# Fitting a minibinder to the surface of a bacterial lectin

The binder covers a patch of a bacterial lectin where short strands present a tyrosine and several threonines, bordered by loops rich in glycine and proline. With so many small residues, much of what this surface offers is backbone.

Target sequence: MCSATLQAGQSLGAGQTLTNCKGNVTLAMQGDGNLVVYGPPGALWSSNTAGTPANVAVMQGDGNFVLYSGSTPYWSSNTAGYSGAYLVVQDDGNVVIYAGSTAVWSTGTCCY

Starting minibinder, 69 residues: QNNFNQAGYSEEELRRIMKEGGVSPEEFERLVKKNRSALIEALFRLAFKTKDPSLKARLMAAAKALAAQ

Backbone model:
């Protein structure tokens, strides 16, 4: 069973990934602190947090998607206020945060 | 055999898996010497283009294990 969605309250710890159902794009929370989107050409997008203590990426109930070490944030999607927003790694290769049916943030990593 | 860490892969196992996917031992050595990020990227790239489900799964598992470190 593919797991392509990170619901509000869910997170990716170091080494955990979310892969689209097509199986060709992966969002990876890495042990080096970086959050990276990999696709057929290679690394497509990153949070640019390699070398930081960040070790978890949290899809928060307030709609913000945030990288933390403990309570210290290292990166966010800046989408606080979209309560209940969720993240999808799409078959087209984009990684998108939705509030209902409205895209409120994306990596812009289309199309594959 | 493959107890590089609790969930890790040995360098020898990674070399073998990548060779099955078409990466020469020389290219593997260059990736290992360069940095961990280059190796992780190469494993995902190979997994995404690999048609054999068994090999694809092994490449994905290796990429994830390395990414966890």
């Amino acid at each position: 069973m593919c797991s392509a969605t990170l619901q509000a309250g869910q997170s990716l710890g170091a080494g955990q990934t979310l892969t689209n159902c097509k199986g060709n794009v992966t969002l990876a929370m890495q042990g080096d602190g970086n959050l990276v989107v990999y696709g057929p050409p290679g690394a497509l997008w990153s949070s640019n947090t390699a070398g930081t203590p960040a070790n978890v990426a949290v899809m928060q109930g307030d709609g913000n998607f945030v990288l933390y070490s403990g309570s210290t944030p290292y990166w966010s999607s800046n989408t606080a206020g979209y309560s209940g927003a969720y993240l999808v790694v799409q078959d087209d290769g984009n990684v998108v945060i939705y509030a209902g049916s409205t895209a409120v943030w994306s990596t812009g990593t289309c199309c594959y | 055999q493959n107890n590089f860490n609790q969930a890790g892969y040995s360098e020898e196992e990674l070399r073998r898996i990548m060779k099955e996917g078409g990466v020469s031992p020389e290219e593997f050595e260059r990736l290992v010497k360069k940095n961990r990020s280059a190796l992780i990227e190469a494993l995902f790239r190979l997994a995404f283009k690999t048609k054999d489900p068994s090999l694809k799964a092994r490449l994905m598992a290796a990429a994830k294990a390395l990414a966890a470190q």

The binder's fourth helix lies across target Y38 and the neighboring loops, while its fifth reaches target T17, G23 and G31. All structures and changes in binding here come from computation, not measurement. Each design makes substitutions in the template, the best binder so far, and is compared with it.

## Around the target's tyrosine and glycine loops

What does E41D do, given that binder E41 rests on target Y38 and G42 and hydrogen-bonds to the backbone of A43?

Prediction: The substitution is computed to be unfavorable. Aspartate keeps the hydrogen bond and the G42 contact but loses Y38, probably because it is one carbon shorter. Binder A67 also picks up target Q30.

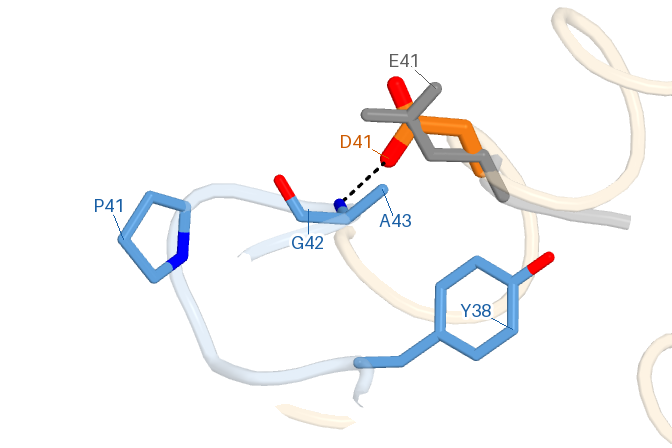
E41D, with the old side chain gray, the new one orange, and target Y38, P41, G42 and A43 blue. Here and below, any dashes link polar atoms that lie close in one sampled model; the text follows the consensus of the predictions, so the two can differ.

What happens when I40V shortens another binder side chain lying against target Y38?

Prediction: Predicted binding is improved, and this design becomes the template. Valine still meets Y38 and may fit it more comfortably. Binder A67 gains target Q30, but it does so with E41D too, so that alone is no explanation.

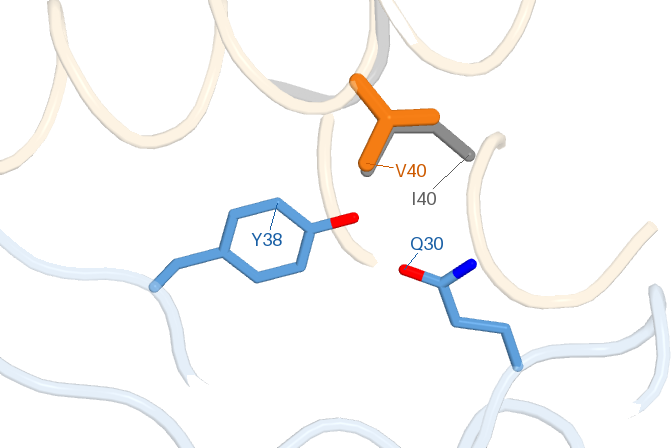
I40V beside target Q30 and Y38.

Binder A67 touches target Q30 and shares a backbone hydrogen bond with G31, while binder A68 sits on target G15. How do A67L and A68S fare?

Prediction: The predicted effect is negative. Leucine keeps both contacts and adds target G15 and A28, while serine only grazes A14 and G15. Looser packing at position 68 may offset the additions, though either substitution could be responsible.

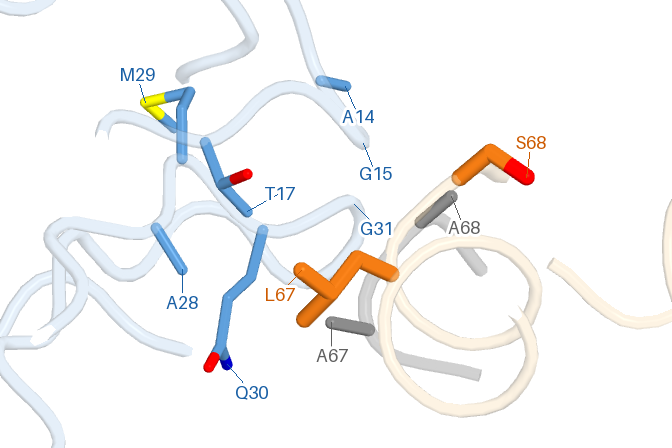
A67L and A68S near target A14, G15, A28, Q30 and G31.

What does F44M do where the binder's ring covers target T26 and Y38?

Prediction: Predicted binding is sharply reduced, and no reliable bound arrangement emerges. Flexible methionine probably cannot replace a flat aromatic face against the tyrosine.

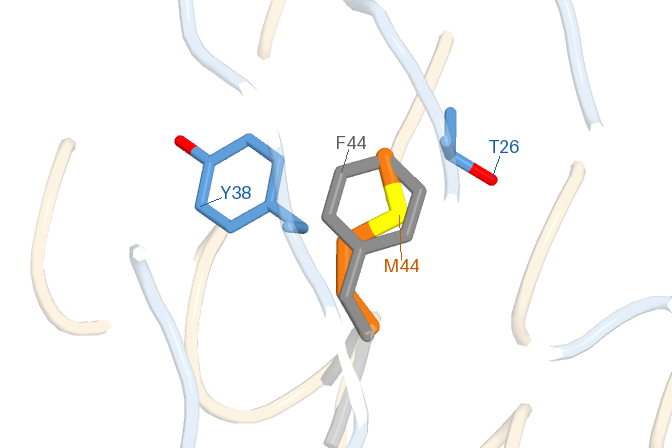
F44M with target T26 and Y38.

What about A67P and A68N, replacing the alanines that meet target Q30, G31 and G15?

Prediction: The pair is computed to be very unfavorable, leaving the binder's placement uncertain. Proline lacks an amide hydrogen and may distort the helix where it bonds to G31, but asparagine's share is unknown.

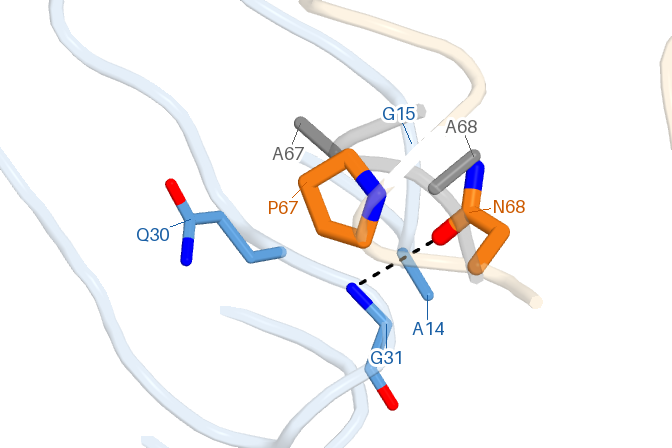
A67P and A68N near target A14, G15, Q30 and G31.

Binder F44 covers target T26 and Y38, and binder F48 spans target G23 to V25 and Y38 to P40. What follows from F44L with F48L?

Prediction: The predicted effect is strongly negative, with no dependable model of the complex. Leucine is also hydrophobic, so ring shape or size seems to matter at one or both positions.

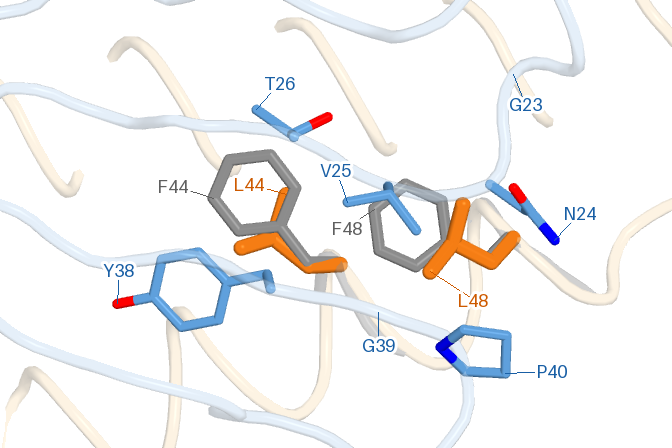
F44L and F48L overlaid on the template's pose, near target N24, T26 and Y38.

How does E41M combine with F44M, where both original residues lean on target Y38 and the glutamate also bonds to target A43?

Prediction: Predicted binding is greatly reduced, and the binder cannot be placed with confidence. F44M alone does likewise, so this says little about position 41.

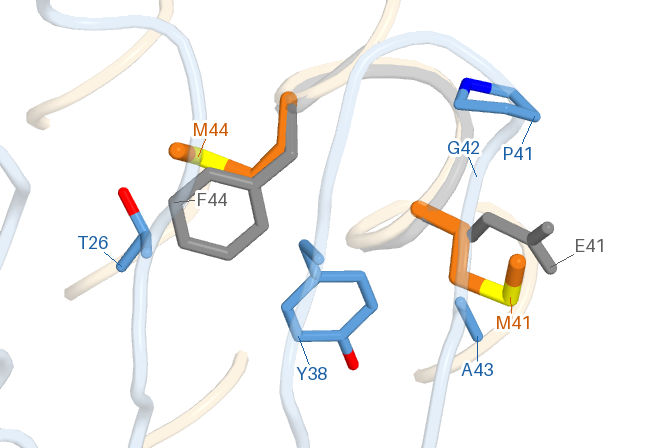
E41M and F44M overlaid on the template's pose, near target T26, Y38, G42 and A43.

## The rim, from target D32 to T17

What does S37A do to a binder serine that only brushes target D32?

Prediction: Predicted binding is essentially unchanged, and the template stays. Alanine makes no lasting contact, suggesting that the hydroxyl contributes little.

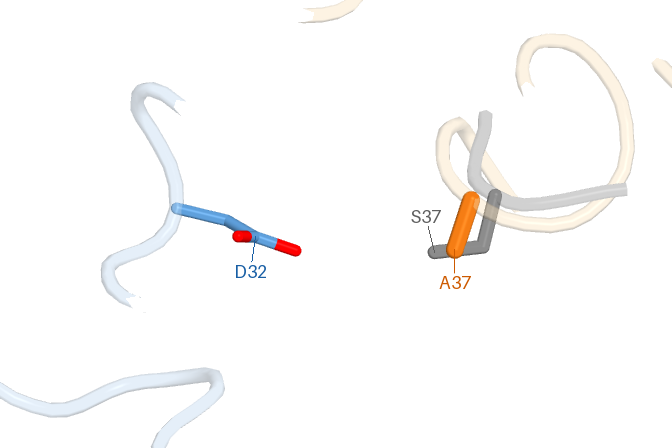
S37A beside target D32.

Binder F44 lies on target T26 and Y38, and binder K64 on target T17. What comes of F44T with K64D?

Prediction: The design is computed to be highly unfavorable and has no trustworthy bound structure. Losing the ring could suffice, although the shorter, oppositely charged residue at 64 may contribute.

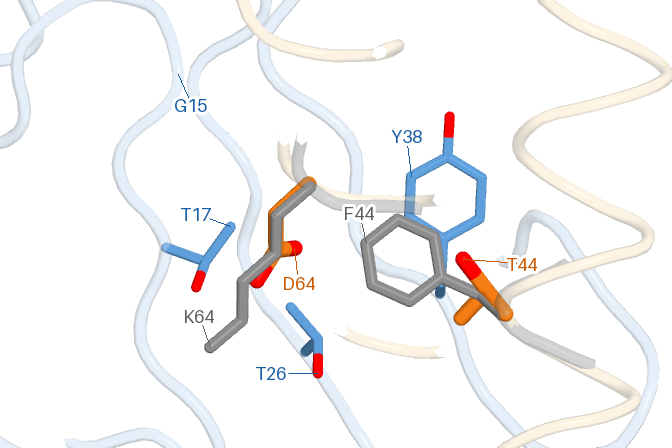
F44T and K64D overlaid on the template's pose, near target G15, T17, T26 and Y38.

Binder R45 rests on target P41 and G42, and binder A68 on target G15. How do R45K and A68V fare?

Prediction: Predicted binding is reduced. Both new residues keep those contacts, but binder A67 loses target Q30. Branched valine may disturb the helix end, though lysine's effect cannot be separated.

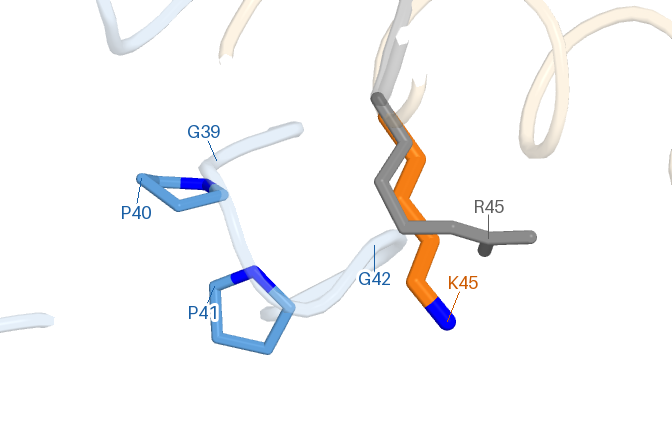
R45K beside the target loop from G39 to G42.

Binder A61 has no regular partner on the target, while binder K64 lies against target T17. What do A61E and K64R do?

Prediction: The predicted effect is positive, and both enter the template. Arginine stays on T17, glutamate makes no stable contact, and binder E41 and A67 lose their packing against target A43 and Q30, respectively. The contacts do not explain the gain. The new residues, about a helical turn apart, might steady the helix through a salt bridge.

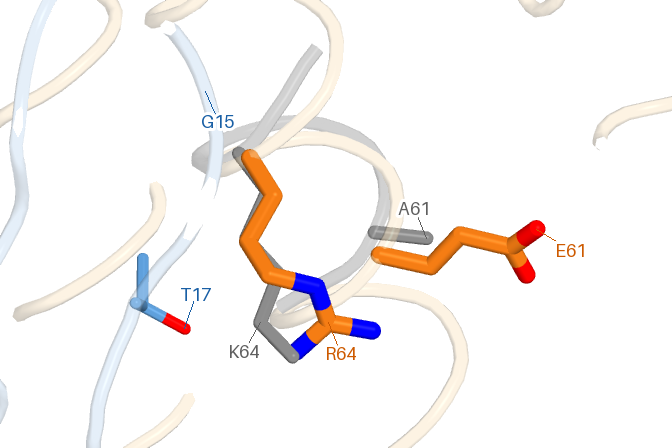
A61E and K64R near target G15 and T17.

What if R64Q puts a neutral amide in place of the arginine on target T17?

Prediction: Predicted binding is greatly reduced. Glutamine keeps the contact and even adds a hydrogen bond to T17, so the loss may instead reflect arginine's positive charge or longer reach.

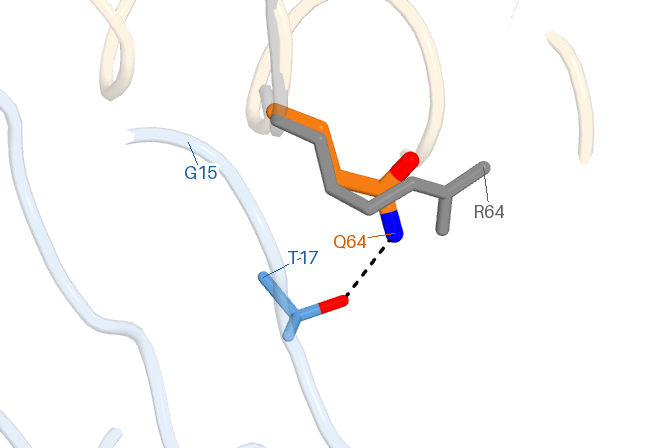
R64Q beside target G15 and T17.

How does S37A fare in this template, where the serine still skims target D32?

Prediction: The predicted effect is about neutral, and serine is retained. Alanine again finds no steady partner, consistent with a peripheral position.

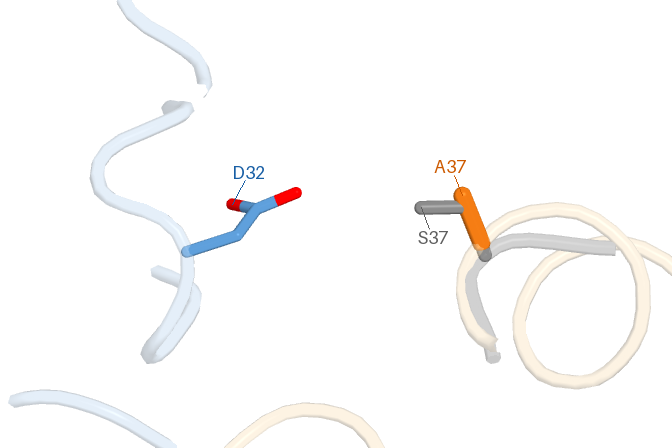
S37A with target D32.

## Between the target's N24 and P41 loops

Binder R45 lies on target P41 and G42, while binder A68 now only grazes target A14, G15 and G31. What follows from R45V with A68L?

Prediction: The pair is computed to be very unfavorable. Valine scarcely reaches its loop, leucine settles on A14 and G15, and binder F44 gains target T17. Bulk at 68 may shift the binder, but neither substitution is tested alone.

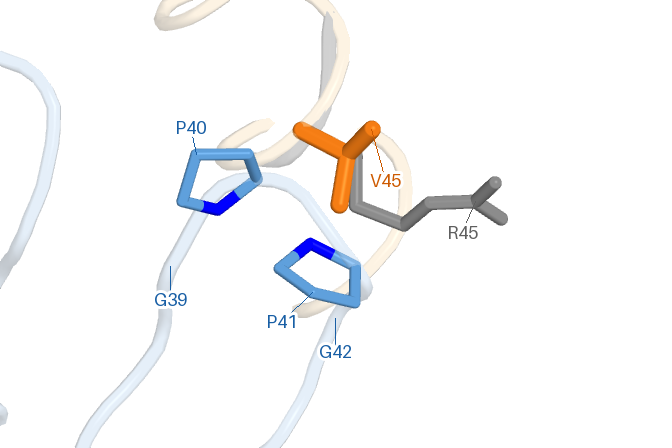
R45V beside target G39, P40, P41 and G42.

Binder V40 meets target Y38, and binder F48 contacts target N24, V25, T26, Y38 and G39. What do V40I and F48M do?

Prediction: The predicted effect is negative. Isoleucine only brushes target Q30 and Y38, and methionine keeps the ring's contacts except Y38. Thinner coverage of the tyrosine may outweigh new contacts from binder F44 to target T17 and binder K49 to target P40.

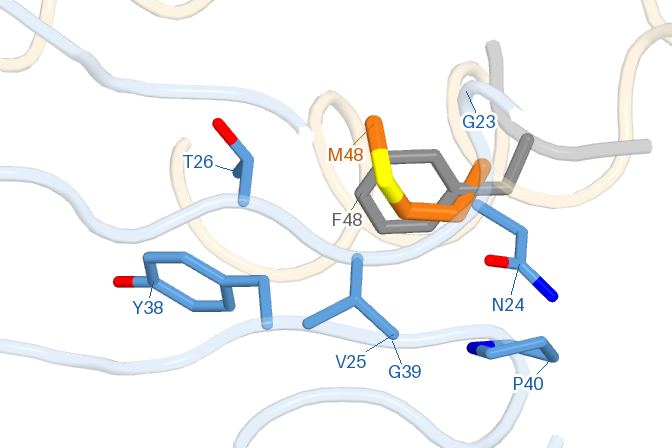
F48M among target N24, V25, T26, Y38 and G39.

What if F48M replaces that same ring alongside A57E, at a binder position with no lasting target contact?

Prediction: Predicted binding is sharply reduced, and the bound arrangement is uncertain. Loss of the ring is a plausible cause, but the added charge may also count.

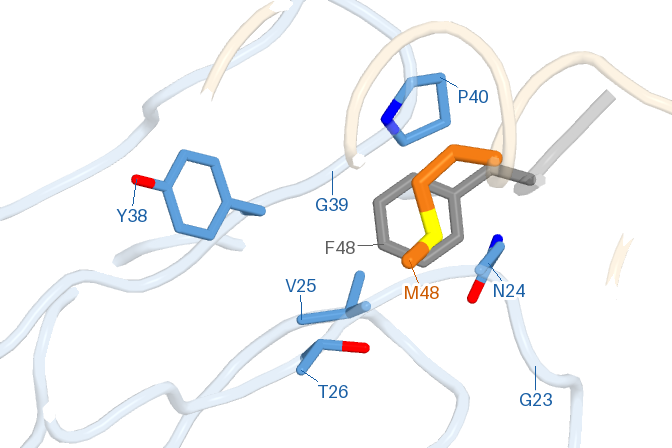
F48M near target G23 to T26 and Y38 to P40.

How do R45V and F48H fare, replacing the arginine on target P41 and G42 and the phenylalanine between target N24 and Y38?

Prediction: The pair is computed to be favorable and joins the template. Histidine lies against target N24, V25 and Y38 and hydrogen-bonds to T26 and the N24 backbone. Valine touches its loop lightly, and binder F44 gains target T17. A polar ring plausibly suits this backbone-lined site, though valine may share the credit.

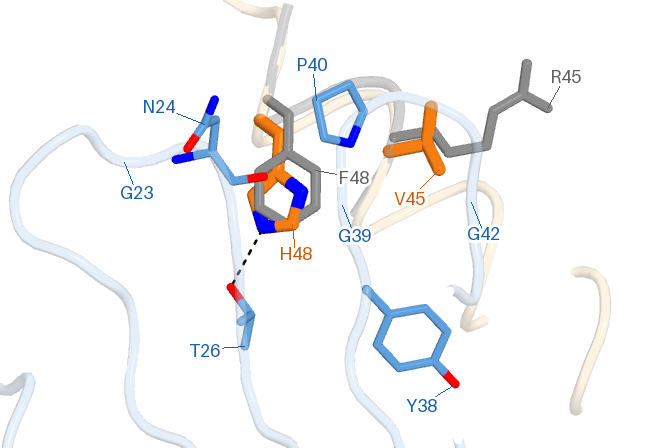
R45V and F48H near target N24, T26, Y38, P40 and G42.

Binder K19, in the second helix, has no steady target contact, and binder V45 skims target G39 to G42. What comes of K19E with V45R?

Prediction: Predicted binding is reduced. Arginine meets target P41, binder K56 gains packing against target G23, and glutamate finds no partner. These contacts do not account for the decline, which could stem from either substitution.

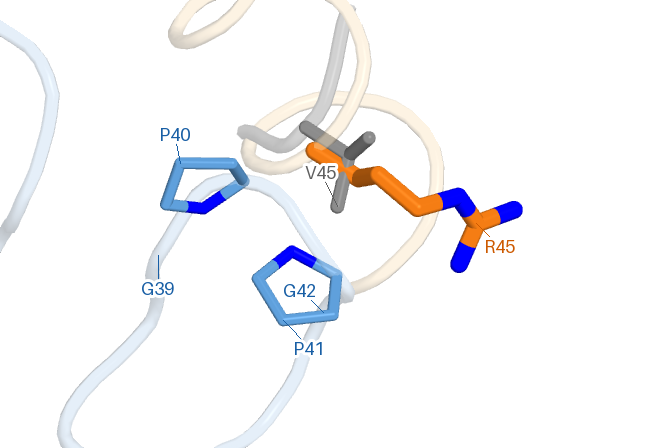
V45R beside the target loop from G39 to G42.

Binder H48 touches target Y38 and bonds to N24 and T26, while binder A57 has no regular partner. What do H48M and A57E do?

Prediction: The predicted effect is strongly negative. Methionine contacts target N24, V25, T26 and G39 but loses Y38 and both hydrogen bonds, and binder E41 loses target G42 and its bond to A43. These losses probably outweigh new packing by binder V45, K49 and M60, although A57E may contribute.

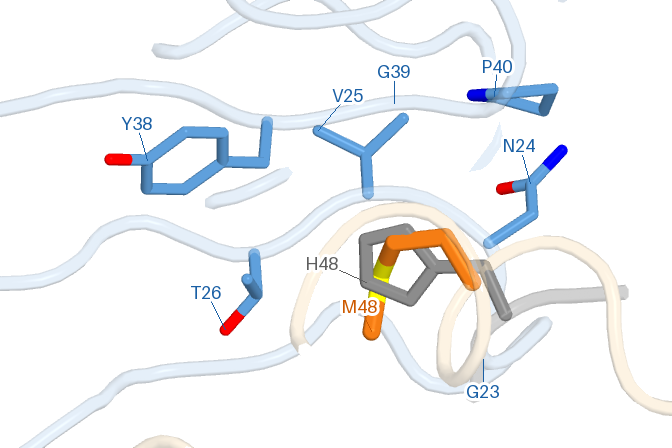
H48M among target N24, V25, T26, Y38 and G39.

## The interface as a whole

The best design carries I40V, R45V, F48H, A61E and K64R. Its predicted binding is far better than the starting binder's, and its interface is modelled with confidence.

Final sequence: QNNFNQAGYSEEELRRIMKEGGVSPEEFERLVKKNRSALVEALFVLAHKTKDPSLKARLMEAARALAAQ

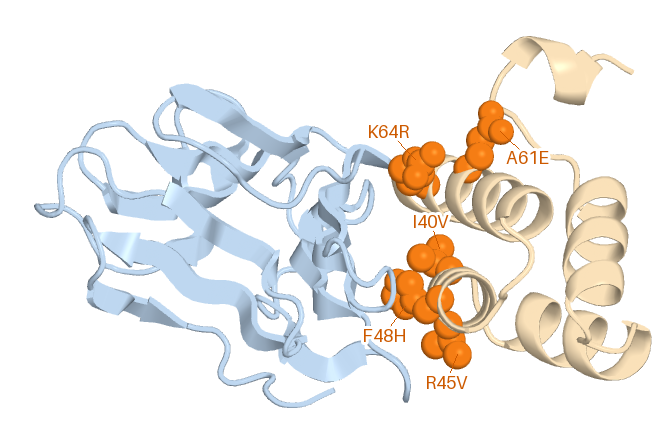
The final complex, with the target pale blue, the binder pale orange and side chains that differ from the start as orange spheres.

The predictions favor a binder that surrounds target Y38 with a compact valine at 40, a glutamate long enough to reach it at 41, phenylalanine at 44 and a ring at 48. The best combination has a hydrogen-bonding histidine at 48 and valine at 45. They also favor a long, positive side chain at 64 against target T17, best as arginine accompanied by binder E61. Binder E41, H48, K56 and A67 supply hydrogen bonds to the target's backbone, while position 37 accepts serine or alanine.

The predictions disfavor shortening binder E41 and putting glutamine at 64. Every design that removes a ring at 44 or 48 or replaces binder A68 also fares worse, though positions 48 and 68 change only in pairs. Extra contacts alone do not ensure better predicted binding.